The starting design was an antibody Fv set against the DUF1311 domain-containing protein from Gluconacetobacter. Its light chain lay across the target's helices, while both chains reached a small, glycine-rich loop. Every structure and every verdict on binding here came from computation, not experiment. Residues are numbered sequentially along each chain.

Target sequence: MLSQRRKSSAFRAMFLLALLGGMASAHAQHMNAADAPCRAMTQNHPLVACLAAAEKQADLQRASTYRQITDAVTSQTRMELDRSERAWTAYRDAFCDTEYDSFAGGSGGPPARLACLEALTRHHIADLQTAFHWRVEKFGGTALSNTP

Starting design: VH: DVQLQESGPSLVKPSQTLSLTCSVTGDSISNSVVSWIRKFPGNRLEYMGYVDYDGQANYNPSLKSRISITRDTSKNQYYLDLNSVTTEDTATYYCANGRFKYWGQGTLVTVSA VL: DIVLTQSPATLSVTPGNSVSLSCRASQSIYEFLHWYQQKSHESPRLLIKYTKTLMSGIPSRFSGSGSGTDFTLSINSVETEDFGMYFCQQGVDEPKTFGGGTKLEIK

Co-folded model of the target and the binder:
Amino acid sequence: MLSQRRKSSAFRAMFLLALLGGMASAHAQHMNAADAPCRAMTQNHPLVACLAAAEKQADLQRASTYRQITDAVTSQTRMELDRSERAWTAYRDAFCDTEYDSFAGGSGGPPARLACLEALTRHHIADLQTAFHWRVEKFGGTALSNTP
Amino acid sequence: DVQLQESGPSLVKPSQTLSLTCSVTGDSISNSVVSWIRKFPGNRLEYMGYVDYDGQANYNPSLKSRISITRDTSKNQYYLDLNSVTTEDTATYYCANGRFKYWGQGTLVTVSA
Amino acid sequence: DIVLTQSPATLSVTPGNSVSLSCRASQSIYEFLHWYQQKSHESPRLLIKYTKTLMSGIPSRFSGSGSGTDFTLSINSVETEDFGMYFCQQGVDEPKTFGGGTKLEIK
């Protein structure tokens, strides 16, 4: 009884989001997520511009976070992290290509891709911080052994 | 993988309708998005339009109401109709998927009196 | 419409040398610039998507760079199989448009 009510509540929330989303279905695209950037933009050109900036900023933050982590780990751990980062980048790009494809080359494709790239990058930053924040705090930025 | 092949007449008279077929084979064929692109003499490429998974078409405004792109999902065929052609419509016509990764071999259509 | 201007129109090169092909957009297309190769009597072949992402099966001597309005396709150590037409294409704004092409030829 309670588990069915919880499932019904999730279903009703999903249904309500679809109604508020207009032409887009609830949970259809990253650009429509509650935490998506640029949601105030209603015109395609400003939306693409806003999302392009958000994606660029997320990638800059990812690169900075990643550098702080690699400065705080051994060279062997860095090699393994580099392999993981390349695999994640390939995954992100391939996944967001599929979201782009759902628009069949129409004008919704570019904002959908950019929003997807931003979101997956922001989630990846959180994962990197979850895994390695403690090392960055203890060893990051330090040159305690600043001789080669 | 996806394969596309154009077919239709190689010669069309001015003022007539140019009609071409794109036959698609490969995985997930019924969900394919097909675009039409043409290459004019002198190597200029022009995107003409597409038809999507729902049968909705989007056209280059330069072709306005002269163009129709339709499909028959039971045959995995996609159709281009271009009305009221002139000699300026002489080109090699290609069909491609929506991301232009897979292209047909192209078919030259000459519009001549 | 977004106009893509490719230069030079023709580029003559001796195999083994490196070349760069230019594509300029009339307005920002961000990273949504794609490159195609078309050899004589063949269909266009997608080489690079999203400015710099090399398609599977394309030799690593090909690379792409740029953003916004200025884009470059580079071929390091041109091989005889590389001769043909090269087109850039934008898909950020409708209608999708192609550049006028660069012919890469021997010598």
């Amino acid at each position: 009884m309670l588990s069915q009510r919880r499932k019904s509540s999730a279903f009703r929330a999903m249904f309500l989001l679809a109604l508020l989303g207009g032409m887009a279905s609830a949970h259809a695209q990253h650009m429509n997520a509650a935490d998506a950037p640029c949601r105030a933009m209603t015109q395609n050109h400003p939306l693409v511009a806003c999302l392009a900036a958000a994606e660029k900023q997320a990638d800059l933050q990812r690169a900075s976070t990643y550098r702080q982590i690699t400065d705080a780990v051994t060279s062997q751990t860095r090699m393994e992290l580099d392999r993981s980062e390349r695999a994640w980048t390939a995954y992100r790009d391939a996944f967001c290509d599929t979201e782009y494809d759902s628009f069949a080359g129409g004008s919704g494709g570019p904002p959908a891709r950019l929003a997807c790239l931003e979101a997956l990058t922001r989630h990846h930053i959180a994962d990197l911080q979850t895994a390695f924040h403690w090392r960055v705090e203890k060893f990051g930025g330090t040159a305690l052994s600043n001789t080669p | 993988d996806v394969q596309l092949q154009e077919s239709g007449p190689s010669l069309v008279k001015p003022s007539q309708t140019l009609s071409l077929t794109c036959s698609v084979t490969g995985d997930s064929i019924s969900n394919s998005v097909v675009s039409w692109i043409r290459k004019f003499p002198g190597n200029r490429l022009e995107y003409m339009g597409y038809v999507d998974y729902d049968g909705q078409a989007n056209y280059n405004p330069s072709l306005k109401s002269r163009i129709s792109i339709t499909r028959d999902t039971s045959k995995n065929q996609y159709y281009l109709d271009l009305n009221s052609v002139t000699t300026e419509d002489t080109a090699t016509y290609y069909c491609a998927n929506g991301r232009f990764k897979y292209w047909g071999q192209g078919t030259l259509v000459t519009v001549s009196a | 419409d977004i106009v893509l201007t490719q230069s030079p129109a023709t580029l003559s090169v001796t195999p083994g040398n490196s070349v760069s092909l230019s594509c300029r957009a009339s307005q920002s297309i961000y990273e949504f610039l794609h490159w195609y190769q078309q050899k004589s009597h063949e269909s266009p072949r997608l080489l690079i998507k999203y400015t710099k992402t090399l398609m599977s099966g394309i030799p690593s001597r090909f690379s792409g760079s740029g953003s916004g309005t200025d884009f470059t396709l580079s071929i390091n150590s041109v091989e005889t199989e590389d001769f043909g037409m090269y087109f850039c294409q934008q898909g950020v704004d409708e209608p999708k448009t192609f550049g006028g092409g660069t012919k890469l030829e021997i010598k």

Light-chain Tyr30 rested on the target's Val48, Ala49 and Ala52, and light-chain Phe32 on its Pro110 and Leu114. The target's acidic Asp97 and Asp101 paired with heavy-chain Arg99, and Asp97 also met light-chain Lys49 and Tyr50. At the target's loop, heavy-chain Val33 sat against Ala104 and light-chain Lys96 hydrogen-bonded to the Gly105 backbone.

## Trial 1

Tyrosine in place of heavy-chain Gly98, with aspartate and glutamate in place of light-chain Phe32 and Asp93, gave a large predicted loss. The variant could not be placed reliably on the target. Gly98 had lain close to the target's Gly105 and Phe32 had covered nonpolar residues, so crowding and a misplaced charge were both plausible causes.

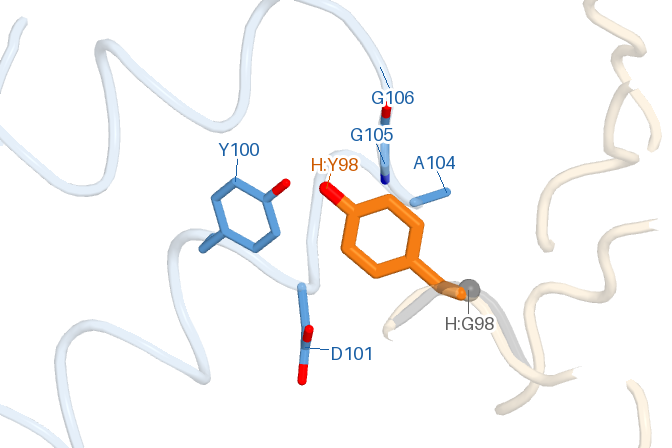
Tyrosine in place of heavy-chain Gly98, laid onto the parent's pose near target Asp101, Ala104 and Gly105, with the old side chain gray, the new one orange and target residues blue. These views use one predicted model apiece and draw its polar contacts as dashes; the text follows the consensus of the predictions, so the two can differ.

## Trial 2

Isoleucine and proline in place of heavy-chain Tyr50 and Asp52, plus glutamate in place of light-chain Asp93, left predicted binding about level. Ile50 gave up the tyrosine's contact with the target's Gly106, Pro52 settled against its Ala104, and Glu93 kept the hydrogen bond to its His45. The parent sequence stayed.

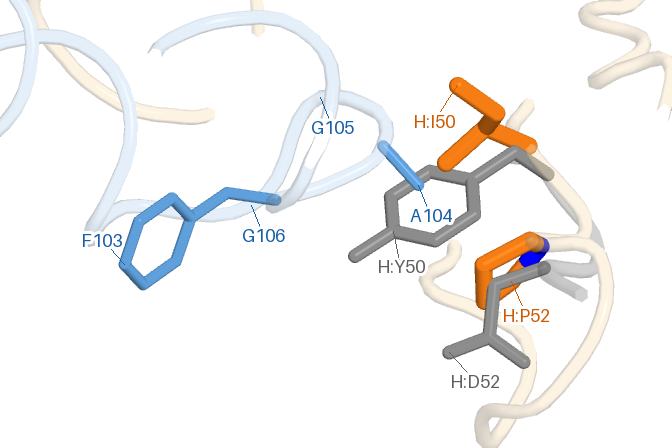
Isoleucine and proline in place of heavy-chain Tyr50 and Asp52, beside target Phe103 to Gly106.

## Trial 3

With isoleucine in place of light-chain Phe32, the design was expected to be a weaker binder. Isoleucine still met the target's Pro110 but no longer reached Leu114, and heavy-chain Arg99 and light-chain Tyr50 lost their bonds to the target's Asp97. Greasiness alone seemed insufficient without the ring's breadth.

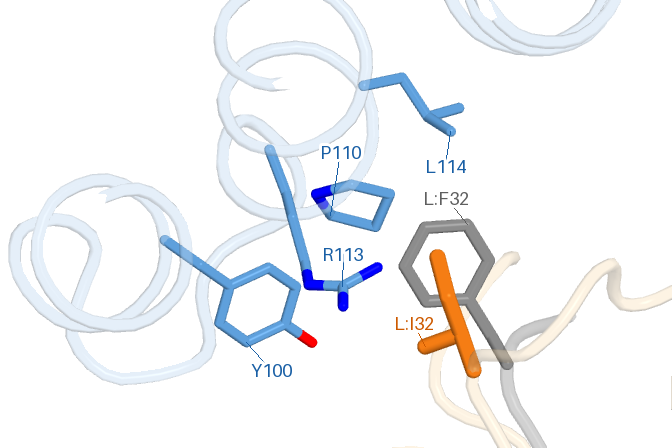
Isoleucine in place of light-chain Phe32, with target Tyr100, Pro110, Arg113 and Leu114.

## Trial 4

Phenylalanine and leucine in place of light-chain Tyr50 and Asp93 brought a predicted gain and became the parent sequence. Both traded hydrogen bonds for packing: Phe50 lay against the target's Asp97, Tyr100 and Arg113, and Leu93 against its His45. Light-chain Lys49 switched from the target's Asp97 to Asp101. Polar groups pay to shed water, so nonpolar contact may have been the better bargain, though neither mutation was tested alone.

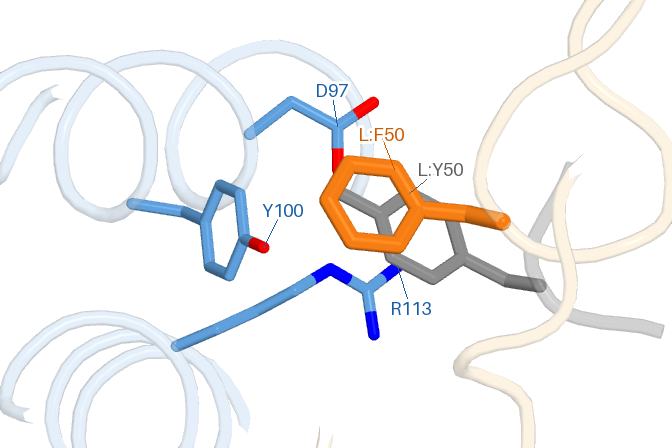
Phenylalanine in place of light-chain Tyr50, with target Asp97, Tyr100 and Arg113.

## Trial 5

Arginine, proline and tyrosine in place of light-chain Tyr30, Lys49 and Phe50 were expected to make a much weaker binder. No dependable pose emerged. The mutations removed a ring from the target's Ala52 and a charge partner from its Asp101, and proline may have distorted the framework.

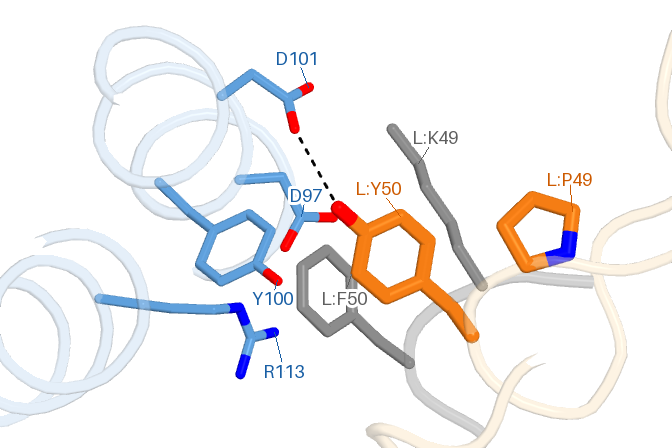
Proline and tyrosine in place of light-chain Lys49 and Phe50, with target Asp97, Tyr100, Asp101 and Arg113.

## Trial 6

Phenylalanine in place of heavy-chain Tyr53 and aspartate in place of light-chain Gly91 made little predicted difference, and were not kept. Phe53 gained contact with the target's Ala104 and Asp91 hydrogen-bonded to its Tyr100. The contacts did not explain why these additions earned nothing.

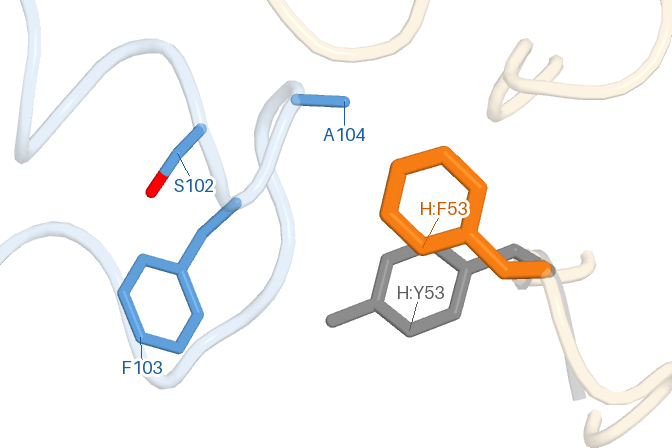
Phenylalanine in place of heavy-chain Tyr53, near target Ser102, Phe103 and Ala104.

## Trial 7

Asparagine in place of heavy-chain Arg99 was expected to give a stronger binder, and was carried forward. Arginine had formed a salt bridge with the target's Asp101 and leaned on Ala104, whereas asparagine simply hydrogen-bonded to Asp101. A compact, neutral donor perhaps fitted more easily, with light-chain Lys49 already supplying a positive charge.

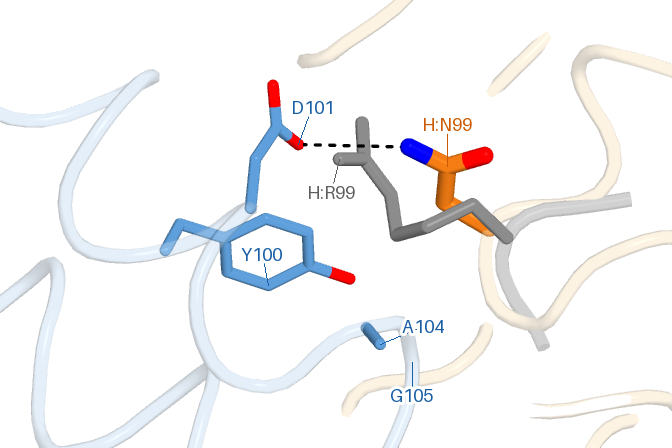
Asparagine in place of heavy-chain Arg99, with target Tyr100, Asp101, Ala104 and Gly105.

## Trial 8

Leucine in place of heavy-chain Ser32 and tyrosine in place of light-chain Phe50 produced a predicted loss. Neither serine nor leucine made lasting contact with the target. Tyr50 kept the ring's packing and added a hydrogen bond to the target's Asp101. Burying its hydroxyl may have cost more than that bond returned, although an indirect effect of leucine remained possible.

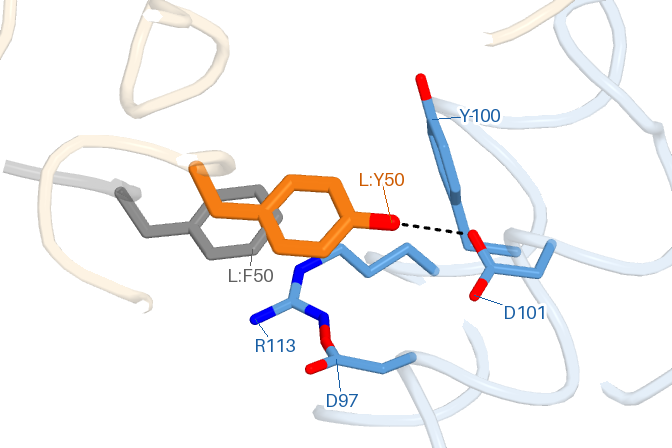
Tyrosine in place of light-chain Phe50, with target Asp97, Tyr100, Asp101 and Arg113.

## Trial 9

Valine and aspartate in place of light-chain Phe32 and Gly91 led to a large predicted loss. Phe32 had by now spanned the target's Tyr100, Pro110, Arg113 and Leu114, while valine only grazed Pro110. Asp91 again bonded to the target's Tyr100. Since it had been tolerated in trial 6, the missing ring was the likelier cause.

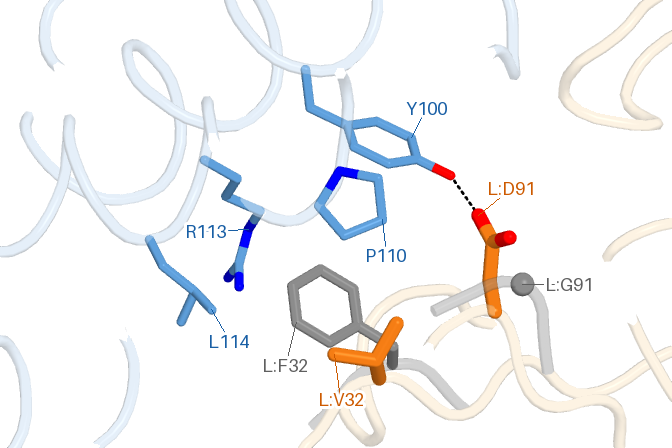
Valine and aspartate in place of light-chain Phe32 and Gly91, with target Tyr100, Pro110, Arg113 and Leu114.

## Trial 10

Alanine, proline and arginine in place of light-chain Val92, Leu93 and Lys96 yielded what was expected to be a weaker binder. Pro93 and Arg96 preserved the contacts with the target's His45 and Gly105. However, Ala92 fell short of the target's Pro110 and light-chain Phe32 slipped off its Tyr100, suggesting looser packing.

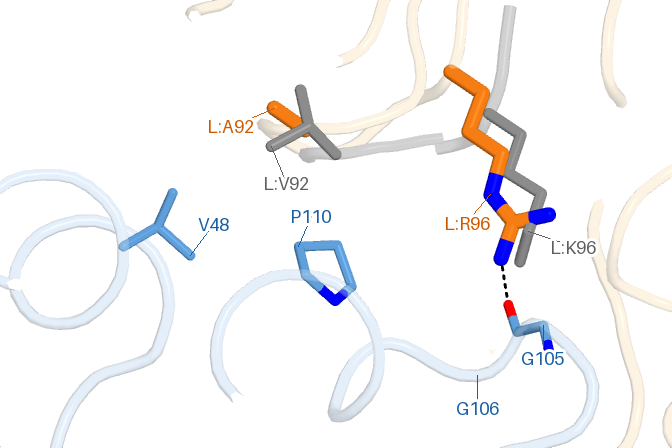
Alanine and arginine in place of light-chain Val92 and Lys96, with target Val48, Gly105, Gly106 and Pro110.

## Trial 11

For lysine in place of heavy-chain Gly98 and tyrosine in place of light-chain Phe50, the predicted loss was large. Lys98 reached the target's Asp101 backbone and Ala104, but the binder shifted. Both light-chain rings at 32 and 50 left the target's Tyr100, and light-chain Lys49 lost its salt bridge. Making room for lysine probably disturbed these contacts.

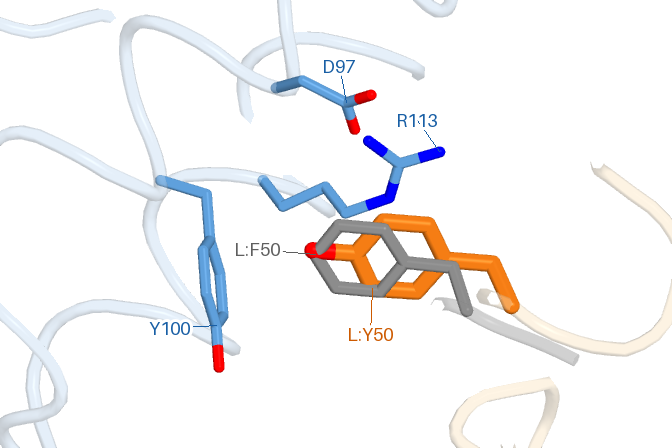
Tyrosine in place of light-chain Phe50, beside target Asp97, Tyr100 and Arg113.

## Trial 12

Proline and arginine in place of heavy-chain Val33 and Gly98, with leucine in place of light-chain Val92, were expected to make a far weaker binder. Pro33 and Leu92 retained their predecessors' contacts, and Arg98 met the target's Asp101 and Ala104 as lysine had. Again the binder moved, breaking light-chain Lys49's salt bridge and pulling light-chain Leu93 from the target's His45.

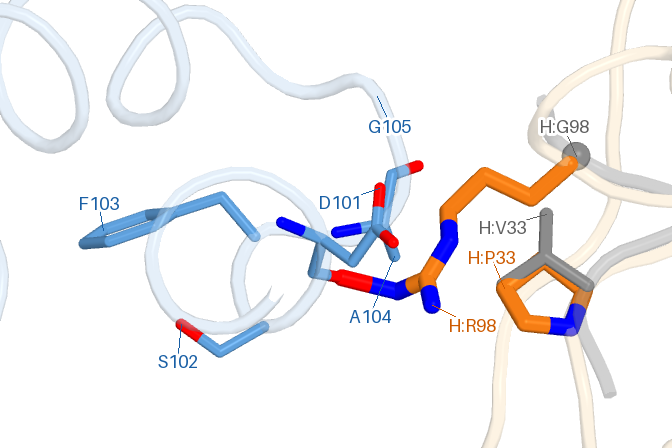
Proline and arginine in place of heavy-chain Val33 and Gly98, with the old binder laid onto the new pose beside target Asp101 to Gly105.

## Trial 13

Tyrosine, leucine and glutamate in place of light-chain Phe50, Val92 and Leu93 caused a large predicted loss. Tyr50 kept the same neighbors, Leu92 additionally reached the target's Val48, and Glu93 hydrogen-bonded to its His45 instead of packing there. The contacts hardly explained so steep a drop, though polarity had returned to both positions changed in trial 4.

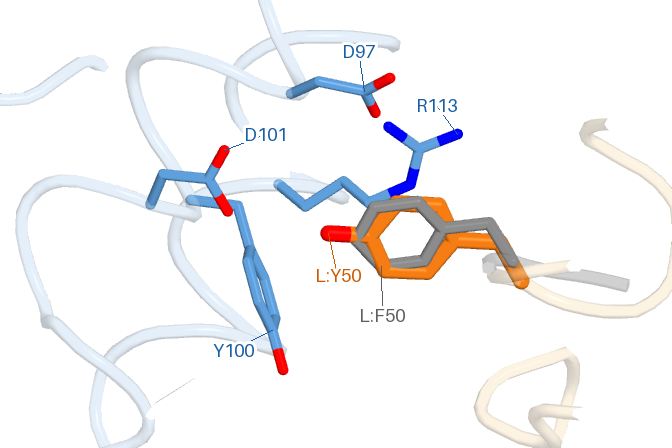
Tyrosine in place of light-chain Phe50, shown against target Asp97, Tyr100, Asp101 and Arg113.

## Trial 14

With phenylalanine in place of heavy-chain Gly98 and proline in place of light-chain Phe32, a much weaker binder was expected. Phe98 pressed on the target's Asp101 and Ala104, Pro32 made no consistent contact, and the binder changed position. Bulk had apparently been added where space was scarce and removed where it was useful.

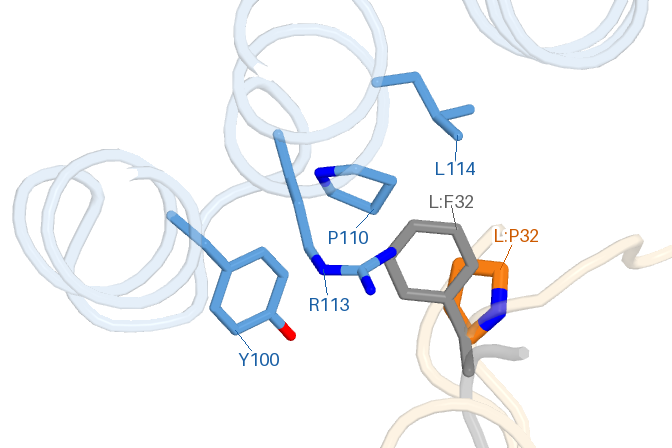
Proline in place of light-chain Phe32, with target Tyr100, Pro110, Arg113 and Leu114.

## Trial 15

Alanine in place of light-chain Phe32 gave a predicted loss. All the ring's contacts vanished and the pose moved. New interactions, including a salt bridge from light-chain Glu31 to the target's Arg113, did not compensate. Like trial 3, this isolated the value of Phe32.

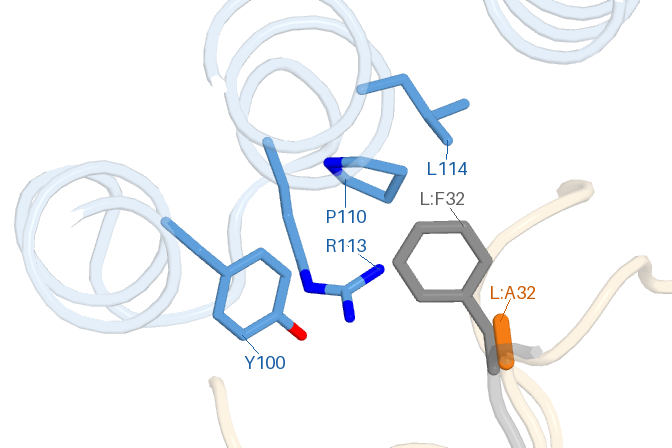
Alanine in place of light-chain Phe32, with target Tyr100, Pro110, Arg113 and Leu114.

## Trial 16

Aspartate in place of heavy-chain Tyr53, with serine and tyrosine in place of light-chain Gly91 and Leu93, delivered a predicted gain and became the parent sequence. Position 53 had no stable target contact before or after. Ser91 hydrogen-bonded to the target's Tyr100, and Tyr93 extended the packing from its His45 to Val48. The broader ring and small neutral hydroxyl plausibly helped, but their shares could not be separated.

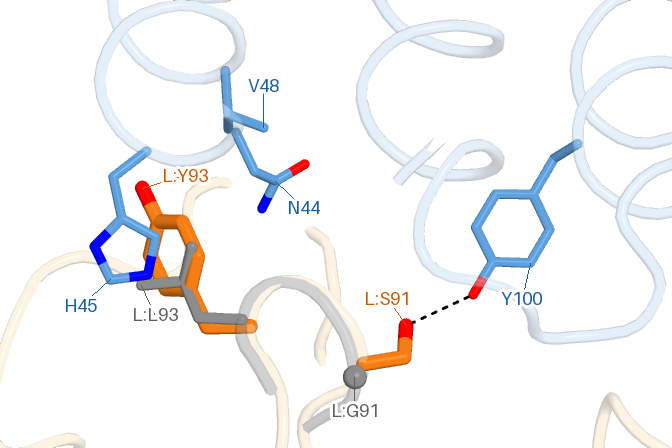
Serine and tyrosine in place of light-chain Gly91 and Leu93, with target Asn44, His45, Val48 and Tyr100.

## Trial 17

Leucine and glutamate in place of light-chain Val92 and Tyr93 were expected to make a weaker binder. Leucine, like valine, only brushed the target. Glu93 scarcely reached the target's His45 and abandoned Val48, which pointed to the lost ring as the likelier cause.

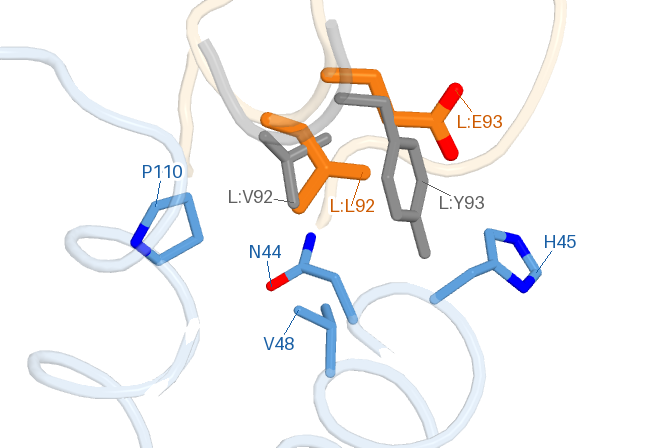
Leucine and glutamate in place of light-chain Val92 and Tyr93, with target Asn44, His45, Val48 and Pro110.

## The final design

The best design came from trial 16. It carried heavy-chain Asp53 and Asn99 with light-chain Phe50, Ser91 and Tyr93, had a confidently modelled interface, and was expected to be a much stronger binder than the start.

Final design: VH: DVQLQESGPSLVKPSQTLSLTCSVTGDSISNSVVSWIRKFPGNRLEYMGYVDDDGQANYNPSLKSRISITRDTSKNQYYLDLNSVTTEDTATYYCANGNFKYWGQGTLVTVSA VL: DIVLTQSPATLSVTPGNSVSLSCRASQSIYEFLHWYQQKSHESPRLLIKFTKTLMSGIPSRFSGSGSGTDFTLSINSVETEDFGMYFCQQSVYEPKTFGGGTKLEIK

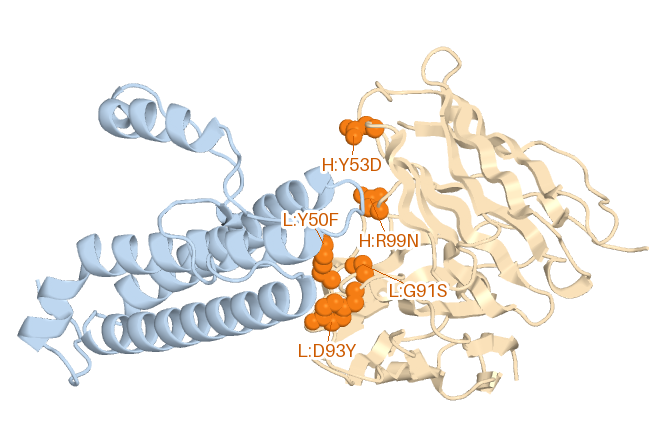
The whole final complex, with the target pale blue, the binder pale orange and side chains that differ from the start as orange spheres.

## What this target wants

The predictions favored aromatic rings across the target's helices. The clearest case was light-chain Phe32, over the target's Tyr100, Pro110, Arg113 and Leu114. Beside it, light-chain Phe50 covered the target's Asp97, Tyr100 and Arg113, while light-chain Tyr30 and Tyr93 lay along the helix bearing His45, Val48 and Ala52.

Among polar contacts, they favored neutral heavy-chain Asn99 over arginine at the target's Asp101. The best design also paired light-chain Ser91, Lys49 and Lys96 with the target's Tyr100, Asp97 and Gly105 backbone, respectively, and kept heavy-chain Val33 against its Ala104.

The predictions argued against replacing light-chain Phe32 with anything smaller. They also disfavored bulk at heavy-chain Gly98, a hydroxyl on light-chain Phe50, and glutamate instead of a packing side chain at light-chain 93, although those mutations always came with others. Broad, undisturbed packing appeared to matter more than extra hydrogen bonds or salt bridges.